Fitting an antibody Fv to a charged helical surface on a DUF5071 protein

A binder at this site had to satisfy both kinds of charge while covering nonpolar side chains. The target, a DUF5071 domain-containing protein from Bacillales, presented a largely helical surface on which arginines and glutamates mingled with aromatic rings. Burying a ring is generally favorable, whereas taking water away from a charge is costly unless a suitable partner replaces it.

Target sequence: MDHLREYLPKDKHDFESVAVLKGLEREKITELIPNLLEWLRDMNWPIAAEIARLLLRYPEEVIPHLWMVLRSGDEIWKYWCLEYLVGELPRIHFLVFKEELERIANQPTRGEELEEVHSAARRVLEFFGTN

Starting Fv: VH: DVQLQESGPSLVKPSQTLSLTCSVTGDSIKRLKLSWIRKFPGNRLEYMGFVGNPENVFYNPSLKSRISITRDTSKNQYYLDLNSVTTEDTATYYCANLQLHYWGQGTLVTVSA VL: DIVLTQSPATLSVTPGNSVSLSCRASQSIANFLHWYQQKSHESPRLLIKYATNLMSGIPSRFSGSGSGTDFTLSINSVETEDFGMYFCQQSDTQPWTFGGGTKLEIK

Here is the predicted structure of the unmutated complex.
């Protein structure tokens, strides 16, 4: 892990590091997923959209880390991850989140409501059809 | 749900600036990132770019310094400005969310003398 | 820019028959390929995301396959409401690009 940290973006404008990450071996990228997911705390950061697309190359491997986000209490981070990762997953992997998305959509916490996480959850459910 | 609607002039003269508005209504529009796409005569589609906030923009290099995409969060409106237009900019212009899941109905803009 | 080449340009089919539409990318785009339908005087409608993900409300007679450079949209038992234009679009590398389209028309 420590030797892999040199591949992480240095700042919000480091598109060169993101380009290097796109060519990195699967085994190395998967160890970096938790660190890369931190860039989705604010999708207004310039490199965040490219990092989200990079993570979607590894849809199965991001699932455990997306659960960590959903349990984190950071409602803005949850919003961005629902909108730009969960809503873009293959259907079989989306089904892993279906019950929690239904809870957020129908029985949001106060924080989830204030940060519009319930609306993002509803959009994801609508995209996939919920049968 | 989110609804998108394009508006603006249907006719623009060469060398002028084409200015369009995308009006957004619905829930969860606080953090919406918006794309502009155009469809030329002959069915060629071109992705023009997107805006999230002033630091979060992308412009297609083919449009380079001619394009500006901006937003006004107080009005829930997004704007496309395309400078120095020619007849080759005649197209139907669409707004859509960043992921291209939801599209407006489109507005035809003709560039003609 | 990544070029998406769709073939055939026009496909004439009798309702009830099945068809396949091709999209080929100029370089690998993994599964970052999406399919849209556009009927006359309408905006594009998303059918399939990420090569194989069928969107809610899209009939199950539509399916997508492929990865890398070669992608296919299949329509089993074409219905009259299926006639129109079909576009592929890639989201792997900016600028995002669209294919030139396939017109599906009644034979």
């Amino acid at each position: 892990m420590d030797h892999l940290r040199e591949y992480l973006p240095k700042d919000k404008h480091d598109f060169e590091s993101v380009a290097v990450l796109k060519g990195l071996e699967r085994e190395k990228i998967t160890e970096l997923i938790p660190n890369l997911l931190e860039w989705l705390r604010d999708m207004n950061w310039p490199i965040a959209a490219e990092i989200a697309r990079l993570l979607l190359r590894y849809p199965e491997e991001v699932i455990p880390h997306l659960w960590m986000v959903l349990r984190s209490g950071d409602e803005i981070w949850k919003y961005w991850c629902l909108e730009y990762l969960v809503g873009e997953l293959p259907r079989i992997h989306f089904l892993v989140f279906k019950e929690e998305l239904e809870r957020i959509a129908n029985q949001p916490t106060r924080g989830e409501e204030l940060e519009e996480v319930h609306s993002a959850a509803r959009r994801v459910l609508e995209f996939f059809g919920t049968n | 749900d989110v609804q998108l609607q394009e508006s603006g002039p249907s006719l623009v003269k060469p060398s002028q600036t084409l200015s369009l508005t995308c009006s957004v209504t619905g829930d969860s529009i606080k953090r919406l990132k918006l794309s502009w796409i155009r469809k030329f005569p002959g069915n060629r589609l071109e992705y023009m770019g997107f805006v999230g906030n002033p630091e979060n923009v992308f412009y297609n290099p083919s449009l380079k310094s001619r394009i500006s995409i901006t937003r006004d969060t107080s009005k829930n409106q997004y704007y496309l400005d395309l400078n120095s237009v020619t007849t080759e900019d005649t197209a139907t212009y669409y707004c859509a969310n960043l992921q291209l899941h939801y599209w407006g109905q489109g507005t035809l803009v003709t560039v003609s003398a | 820019d990544i070029v998406l080449t769709q073939s055939p340009a026009t496909l004439s089919v009798t309702p009830g028959n099945s068809v396949s539409l091709s999209c080929r990318a100029s370089q690998s785009i993994a599964n970052f390929l999406h399919w849209y339908q556009q009927k006359s005087h309408e905006s594009p409608r998303l059918l399939i995301k990420y090569a194989t993900n069928l969107m809610s409300g899209i009939p199950s007679r539509f399916s997508g396959s492929g990865s890398g450079t070669d992608f296919t949209l299949s329509i089993n038992s074409v219905e009259t409401e299926d006639f129109g234009m079909y576009f592929c679009q890639q989201s792997d590398t900016q600028p995002w690009t669209f294919g030139g389209g396939t017109k599906l028309e009644i034979k």

All structures and binding effects described here were predicted by a model, and none is an experimental finding. Antibody residues carry the prefix HC or LC for the heavy or light chain, and unprefixed residues belong to the target. Numbering is sequential along each chain and follows no antibody scheme. Each variant was made from, and compared with, the best design so far, called the reference.

The first variant, HC K30G in CDR-H1, was predicted to diminish binding greatly. The lysine had formed a salt bridge with target E115 and rested against E116. With glycine there, the complex could not be modelled reliably. Losing a positive charge beside these acids may have been responsible, as may the extra backbone freedom that glycine allows. The starting design remained the reference.

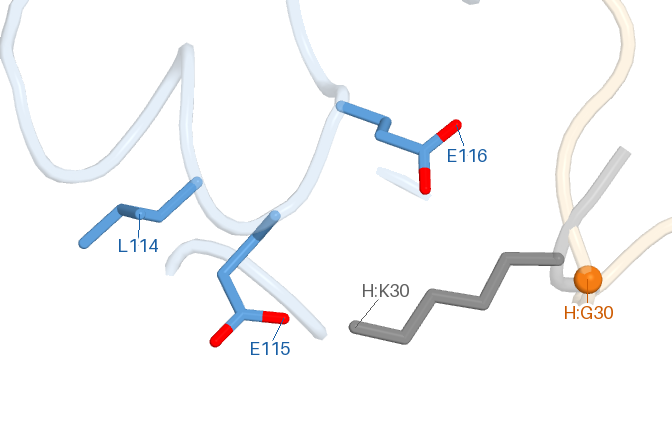
HC K30G beside target L114, E115 and E116, with the old side chain in gray, the new one in orange and target residues in blue. These views use one predicted model apiece and draw its polar contacts as dashes; some don't hold up in repeat predictions, and the text doesn't count them.

With HC K33T/N53A and LC S56D, predicted affinity fell steeply. In CDR-H1, HC K33 had touched M43 and Y84 and hydrogen bonded to N44 and the M43 backbone, whereas threonine only grazed Y84. In CDR-H2, HC A53 stayed against N44 and bonded to it through its own backbone, while HC N56 gained a bond to the M43 backbone. In CDR-L2, LC D56 exchanged contact with F128 for E126 and G129. An underfilled space near Y84 and an acid beside E126 were both plausible costs, but this variant could not separate them.

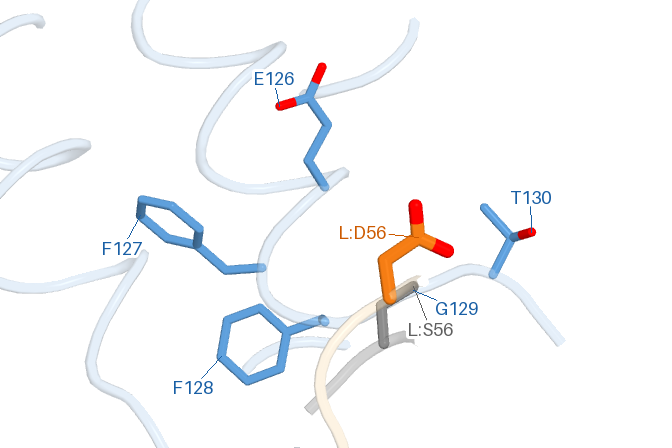
LC S56D with the target stretch from E126 to T130.

HC S28D in CDR-H1 was far inferior by the score. The serine had made only faint contact with E116, S119 and R123, and the variant gave no dependable structure. Aspartate might have paired with R123, but it would also have brought negative charge close to E116. Repulsion or crowding there may have dominated, so a lightly engaged residue was not necessarily free to change.

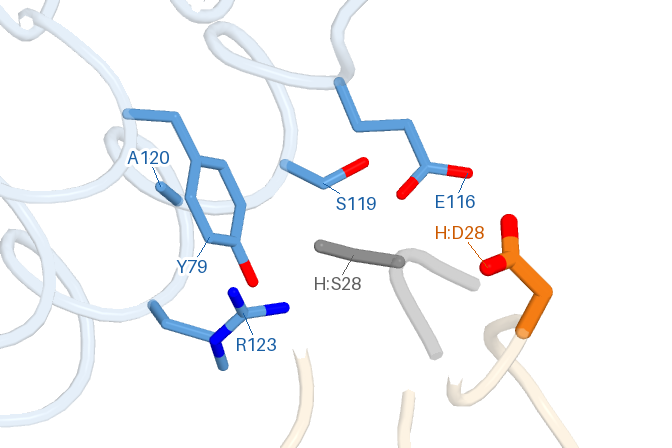
HC S28D laid onto the reference pose, near target E116, S119 and R123.

HC K33L raised predicted affinity and became the reference. The lysine's contacts with M43 and N44 disappeared, and leucine settled against the rings of W80 and Y84. CDR-H2 took over the polar work, with the HC N53 backbone bonding to N44 and HC N56 to the M43 backbone. Similar bonds had appeared in the unsuccessful threonine variant, so they did not ensure a gain. More likely, leucine covered the aromatic patch without the cost of partly burying a charge.

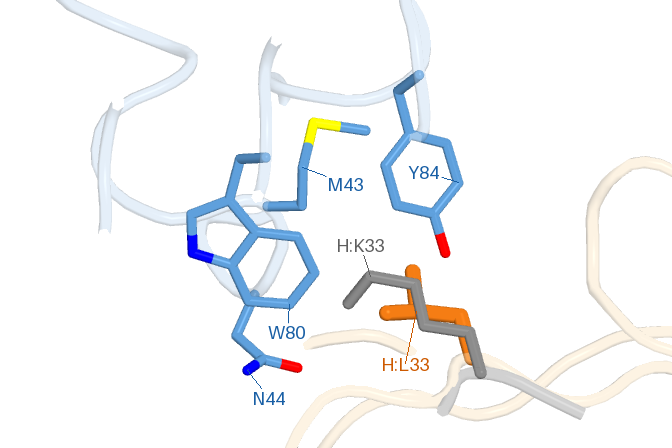
HC K33L among target M43, N44, W80 and Y84.

Combining HC N56S/Y102K with LC F32D was expected to hurt binding badly. In the reference, HC N56 had held the M43 backbone and touched N44, HC Y102 in CDR-H3 had lain against R123, and LC F32 in CDR-L1 had covered R53, L56 and R57. The new contacts could not be established with confidence. A lysine facing R123 was one suspect, although any of the edits could have contributed.

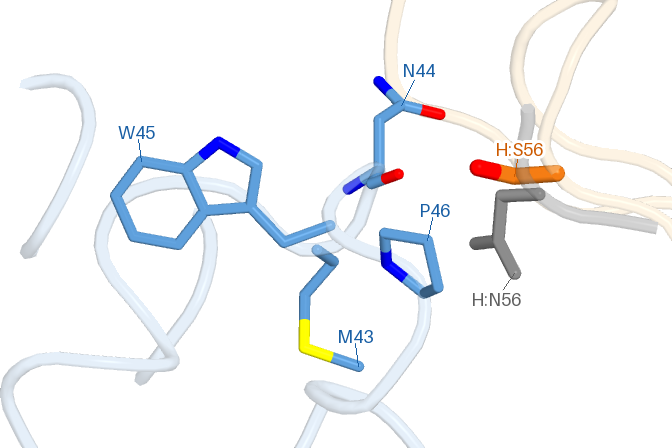
HC N56S overlaid on the reference pose, beside target M43, N44, W45 and P46.

Predicted affinity fell with HC Q99I in CDR-H3. Glutamine had hydrogen bonded to the E83 backbone while lying against Y84 and E88, and isoleucine kept only the Y84 contact. LC N53 also lost a bond to the L89 backbone, and new contacts from HC S28 and HC K30 to E116 did not compensate. This side of Y84 seemed to call for the reach and polar tip of glutamine.

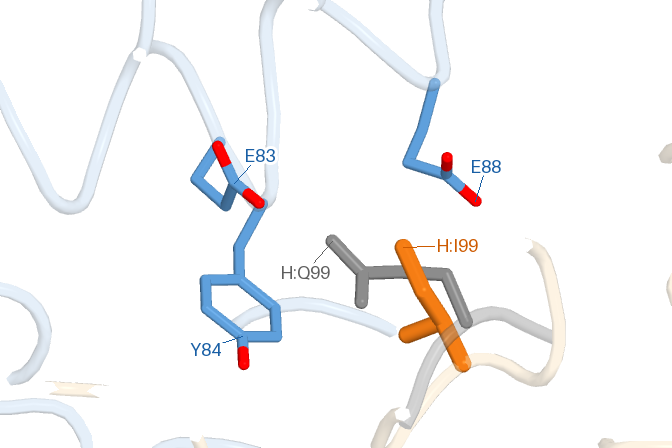
HC Q99I with target E83, Y84 and E88.

HC Y102L caused a large drop in predicted affinity. The tyrosine's contact with R123 gave way to a complex whose arrangement was uncertain. An aromatic face can interact favorably with the flat, charged end of arginine, which neither leucine nor the earlier lysine could reproduce. That reading fitted both results, although only this variant tested the position alone.

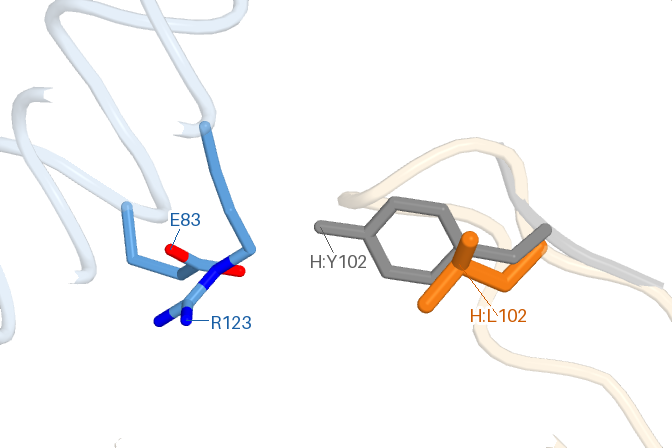
HC Y102L placed on the reference pose, near target E83 and R123.

LC F32Y was inferior to the reference by the score. Tyrosine gained a hydrogen bond to the R53 backbone and stayed against R57, but gave up the phenylalanine's close fit with R53 and L56. Elsewhere, HC S28 came into contact with E116. Accommodating the hydroxyl may have shifted the ring, at a cost greater than the new bond repaid.

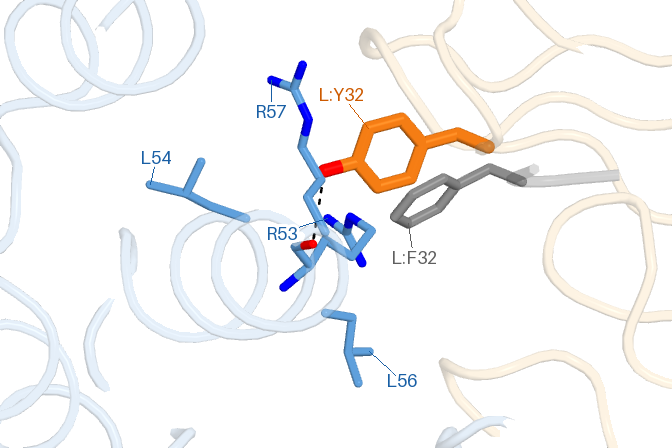
LC F32Y beside target R53, L56 and R57.

HC N56Y in CDR-H2 was predicted to diminish binding. The larger ring reached F15 and P46, abandoning the asparagine's hydrogen bond to the M43 backbone and its contact with N44. With HC L33 unable to bond to that target loop, a short polar partner was apparently worth more than added nonpolar contact.

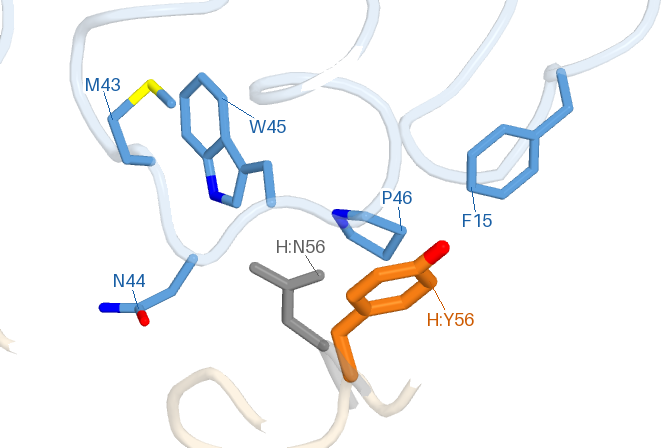
HC N56Y with target F15, M43, N44 and P46.

The variant carrying HC L33E/L98V and LC Y50F was much inferior by the score. HC E33 hydrogen bonded to Y84 in place of the leucine's nonpolar contact with W80 and Y84. In CDR-H3, HC V98 still touched Y84, but HC Q99 no longer did. In CDR-L2, LC F50 remained against E88 without the tyrosine's hydrogen bond, and HC N53 switched from its backbone to its side chain in bonding to N44. Putting a charge back on the aromatic patch was a likely penalty, though it was not isolated.

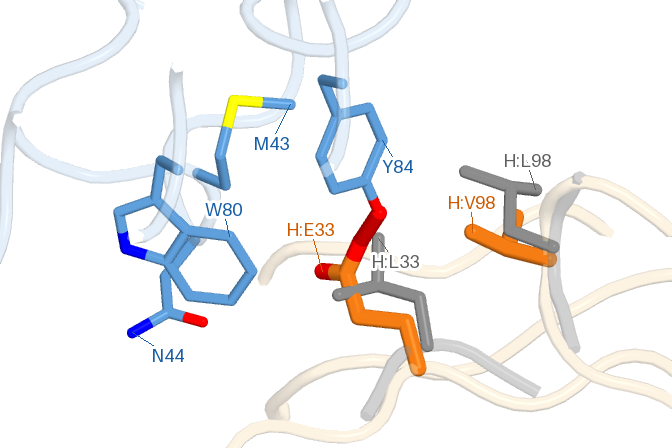
HC L33E/L98V near target M43, N44, W80 and Y84.

HC L33F/L98V together with LC S56T lowered predicted affinity. HC F33 spread over M43, N44 and W80 but left Y84, which HC V98 continued to touch. LC T56 kept the serine's backbone bond to F127, traded its bond to the E126 backbone for bonds to those of F127 and F128, and nestled against F127, F128 and T130. HC K30 also met E116. These added contacts did not account for the decline, though poorer coverage of Y84 might have.

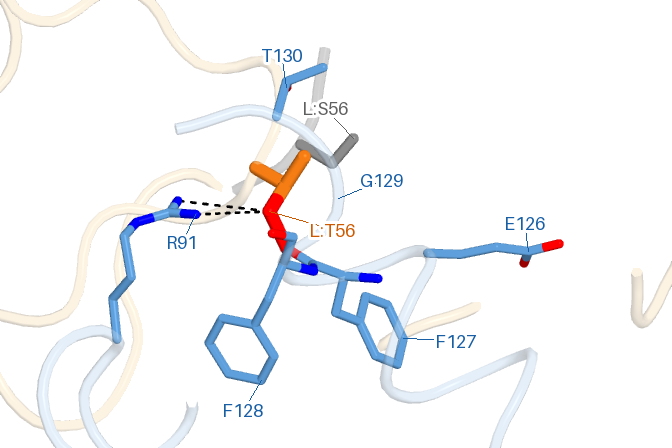
LC S56T beside target E126, F127, F128 and T130.

HC R31Y in CDR-H1 was expected to hurt binding. Arginine had done two jobs, lying along Y79 and W80 while engaging E115 through a salt bridge and a bond to its backbone. Tyrosine preserved the aromatic contacts but offered E115 only a neutral hydrogen bond. HC K30 formed a salt bridge with E115 in this variant, evidently without making up the difference.

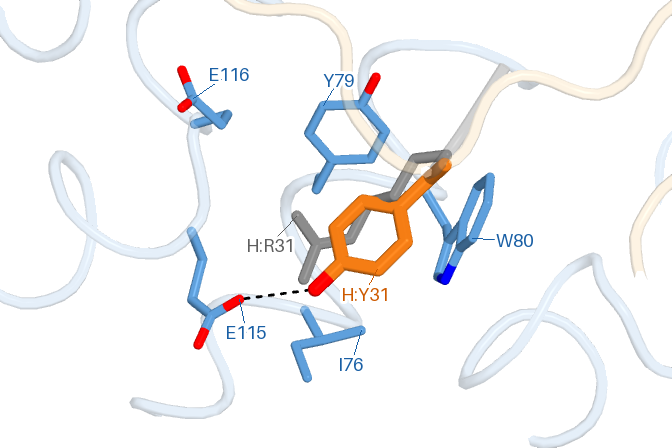
HC R31Y with target Y79, W80 and E115.

Predicted affinity fell sharply for HC R31Y/L33K/L98S. The replaced residues had together covered Y79, W80 and Y84 and held E115, and no trustworthy binding geometry emerged without them. HC Y31 and HC K33 had each been the poorer choice in a single-edit comparison. HC S98 probably removed further nonpolar cover from Y84, but its share was unknown.

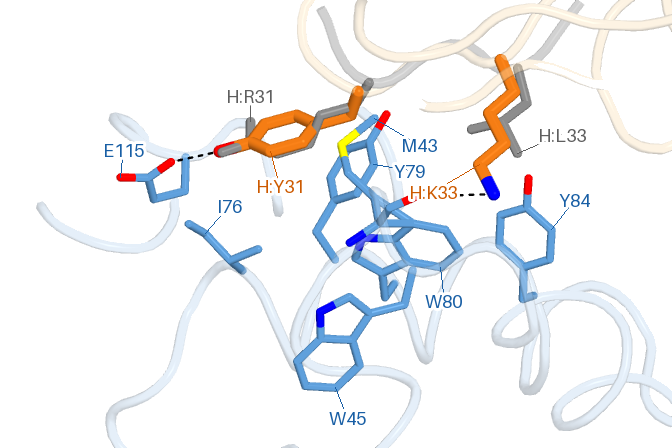
HC R31Y/L33K among target M43, Y79, W80, Y84 and E115.

LC S91T in CDR-L3 left predicted affinity essentially unchanged. Serine and threonine each only brushed R53, so the added methyl group seemed to find little to gain or disturb. The reference still carried HC K33L alone.

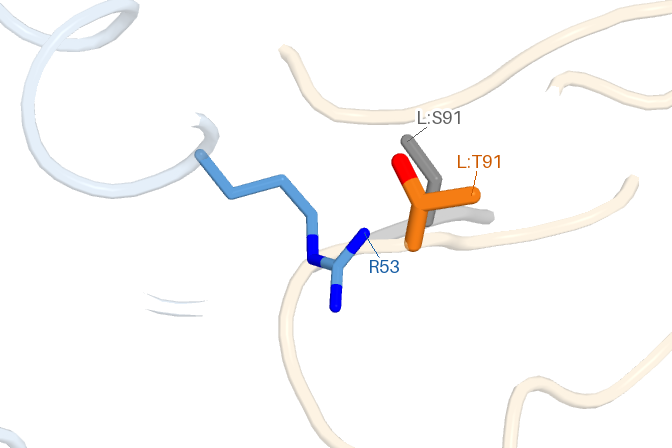
LC S91T next to target R53.

LC F32E was predicted to boost binding and was carried forward. Where phenylalanine had leaned on R53, L56 and R57, glutamate formed salt bridges with both arginines. The wider interface adjusted too: HC I29 met R123, HC K30 met E116 and LC A30 met R57, while LC Y50 lost its hydrogen bond to E88 and LC S56 lost its bonds to the E126 and F127 backbones. Charge pairing appeared to suit this basic patch better than either ring. The earlier aspartate had the same charge, but it was shorter and came with other edits, including loss of the sensitive HC Y102, so that variant had said little about acids here.

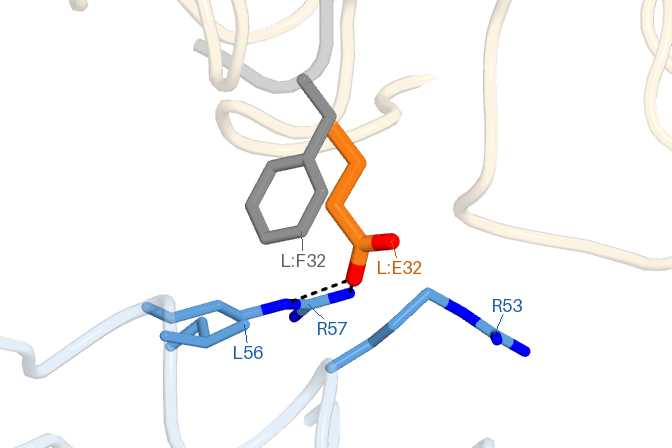
LC F32E with target R53, L56 and R57.

Tried on the new reference, LC S91T came out about level by the score. The binder's backbone at this position now hydrogen bonded to R53 with either serine or threonine, which may explain why the side chain mattered so little. The reference stayed as it was.

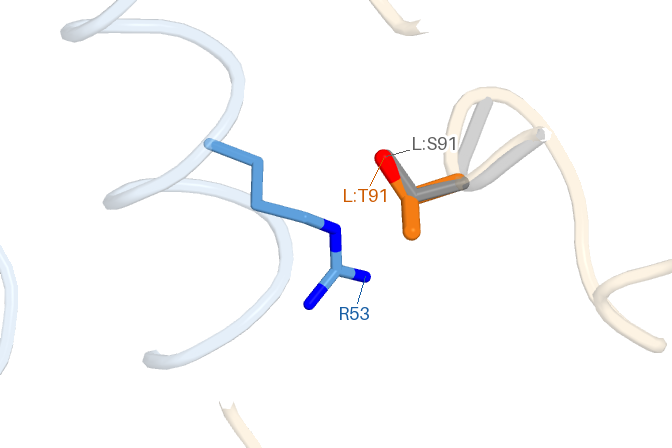
LC S91T and the neighboring target residue R53.

With HC I29W and LC S91T/W96F, predicted affinity rose, and all three edits were kept. In CDR-H1, HC W29 retained the isoleucine's contact with R123 and added a hydrogen bond to E83, which an indole NH can donate and an aliphatic side chain cannot. In CDR-L3, LC T91 kept the backbone bond to R53, and LC F96 lay against R53 as tryptophan had. The new bond made HC I29W the most plausible source of the gain, but neither it nor LC W96F was tested alone.

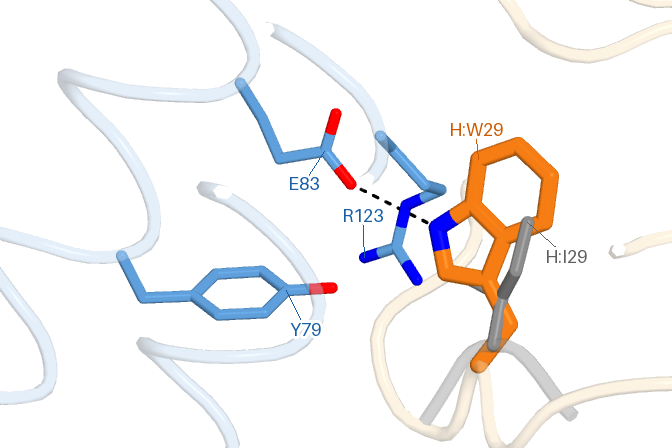
HC I29W among target Y79, E83 and R123.

That variant was the best overall. It carried HC I29W/K33L and LC F32E/S91T/W96F, was far superior to the start by the score, and had a confidently modelled interface.

Final Fv: VH: DVQLQESGPSLVKPSQTLSLTCSVTGDSWKRLLLSWIRKFPGNRLEYMGFVGNPENVFYNPSLKSRISITRDTSKNQYYLDLNSVTTEDTATYYCANLQLHYWGQGTLVTVSA VL: DIVLTQSPATLSVTPGNSVSLSCRASQSIANELHWYQQKSHESPRLLIKYATNLMSGIPSRFSGSGSGTDFTLSINSVETEDFGMYFCQQTDTQPFTFGGGTKLEIK

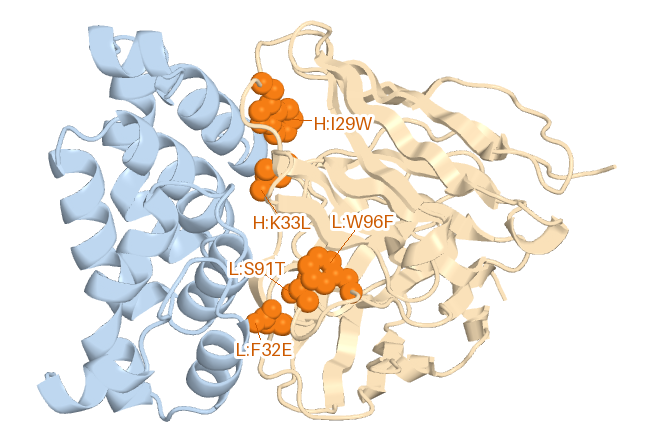
The whole final complex, with the target in pale blue, the binder in pale orange and side chains that differ from the start as orange spheres.

The predictions favored a binder that matched each patch separately. At target Y84 they preferred medium-sized nonpolar side chains, HC L33 and HC L98, bordered by amides at HC N56 and HC Q99 that bonded to the target backbone. Near E115 and E116 they favored the long positive side chains of HC K30 and HC R31, the latter also covering Y79 and W80. At R53 and R57 they favored the acid LC E32, accompanied by LC D92 and a ring at LC position 96. Around R123 they supported aromatics: HC Y102 and, less certainly, HC W29 with its bond to E83. Salt bridges from HC D27 to R122, HC E55 to K12 and LC K49 to E88 were present at start and finish but went untested.

The predictions argued against an acid at HC position 28, glycine at HC position 30, charge on the aromatic patch at HC position 33, and loss of the HC Y102 ring. They also disfavored trading a well-placed amide or arginine for a more hydrophobic side chain. Nonpolar groups fared best over the target's central rings, with polar and charged partners kept for its exposed backbone and charges.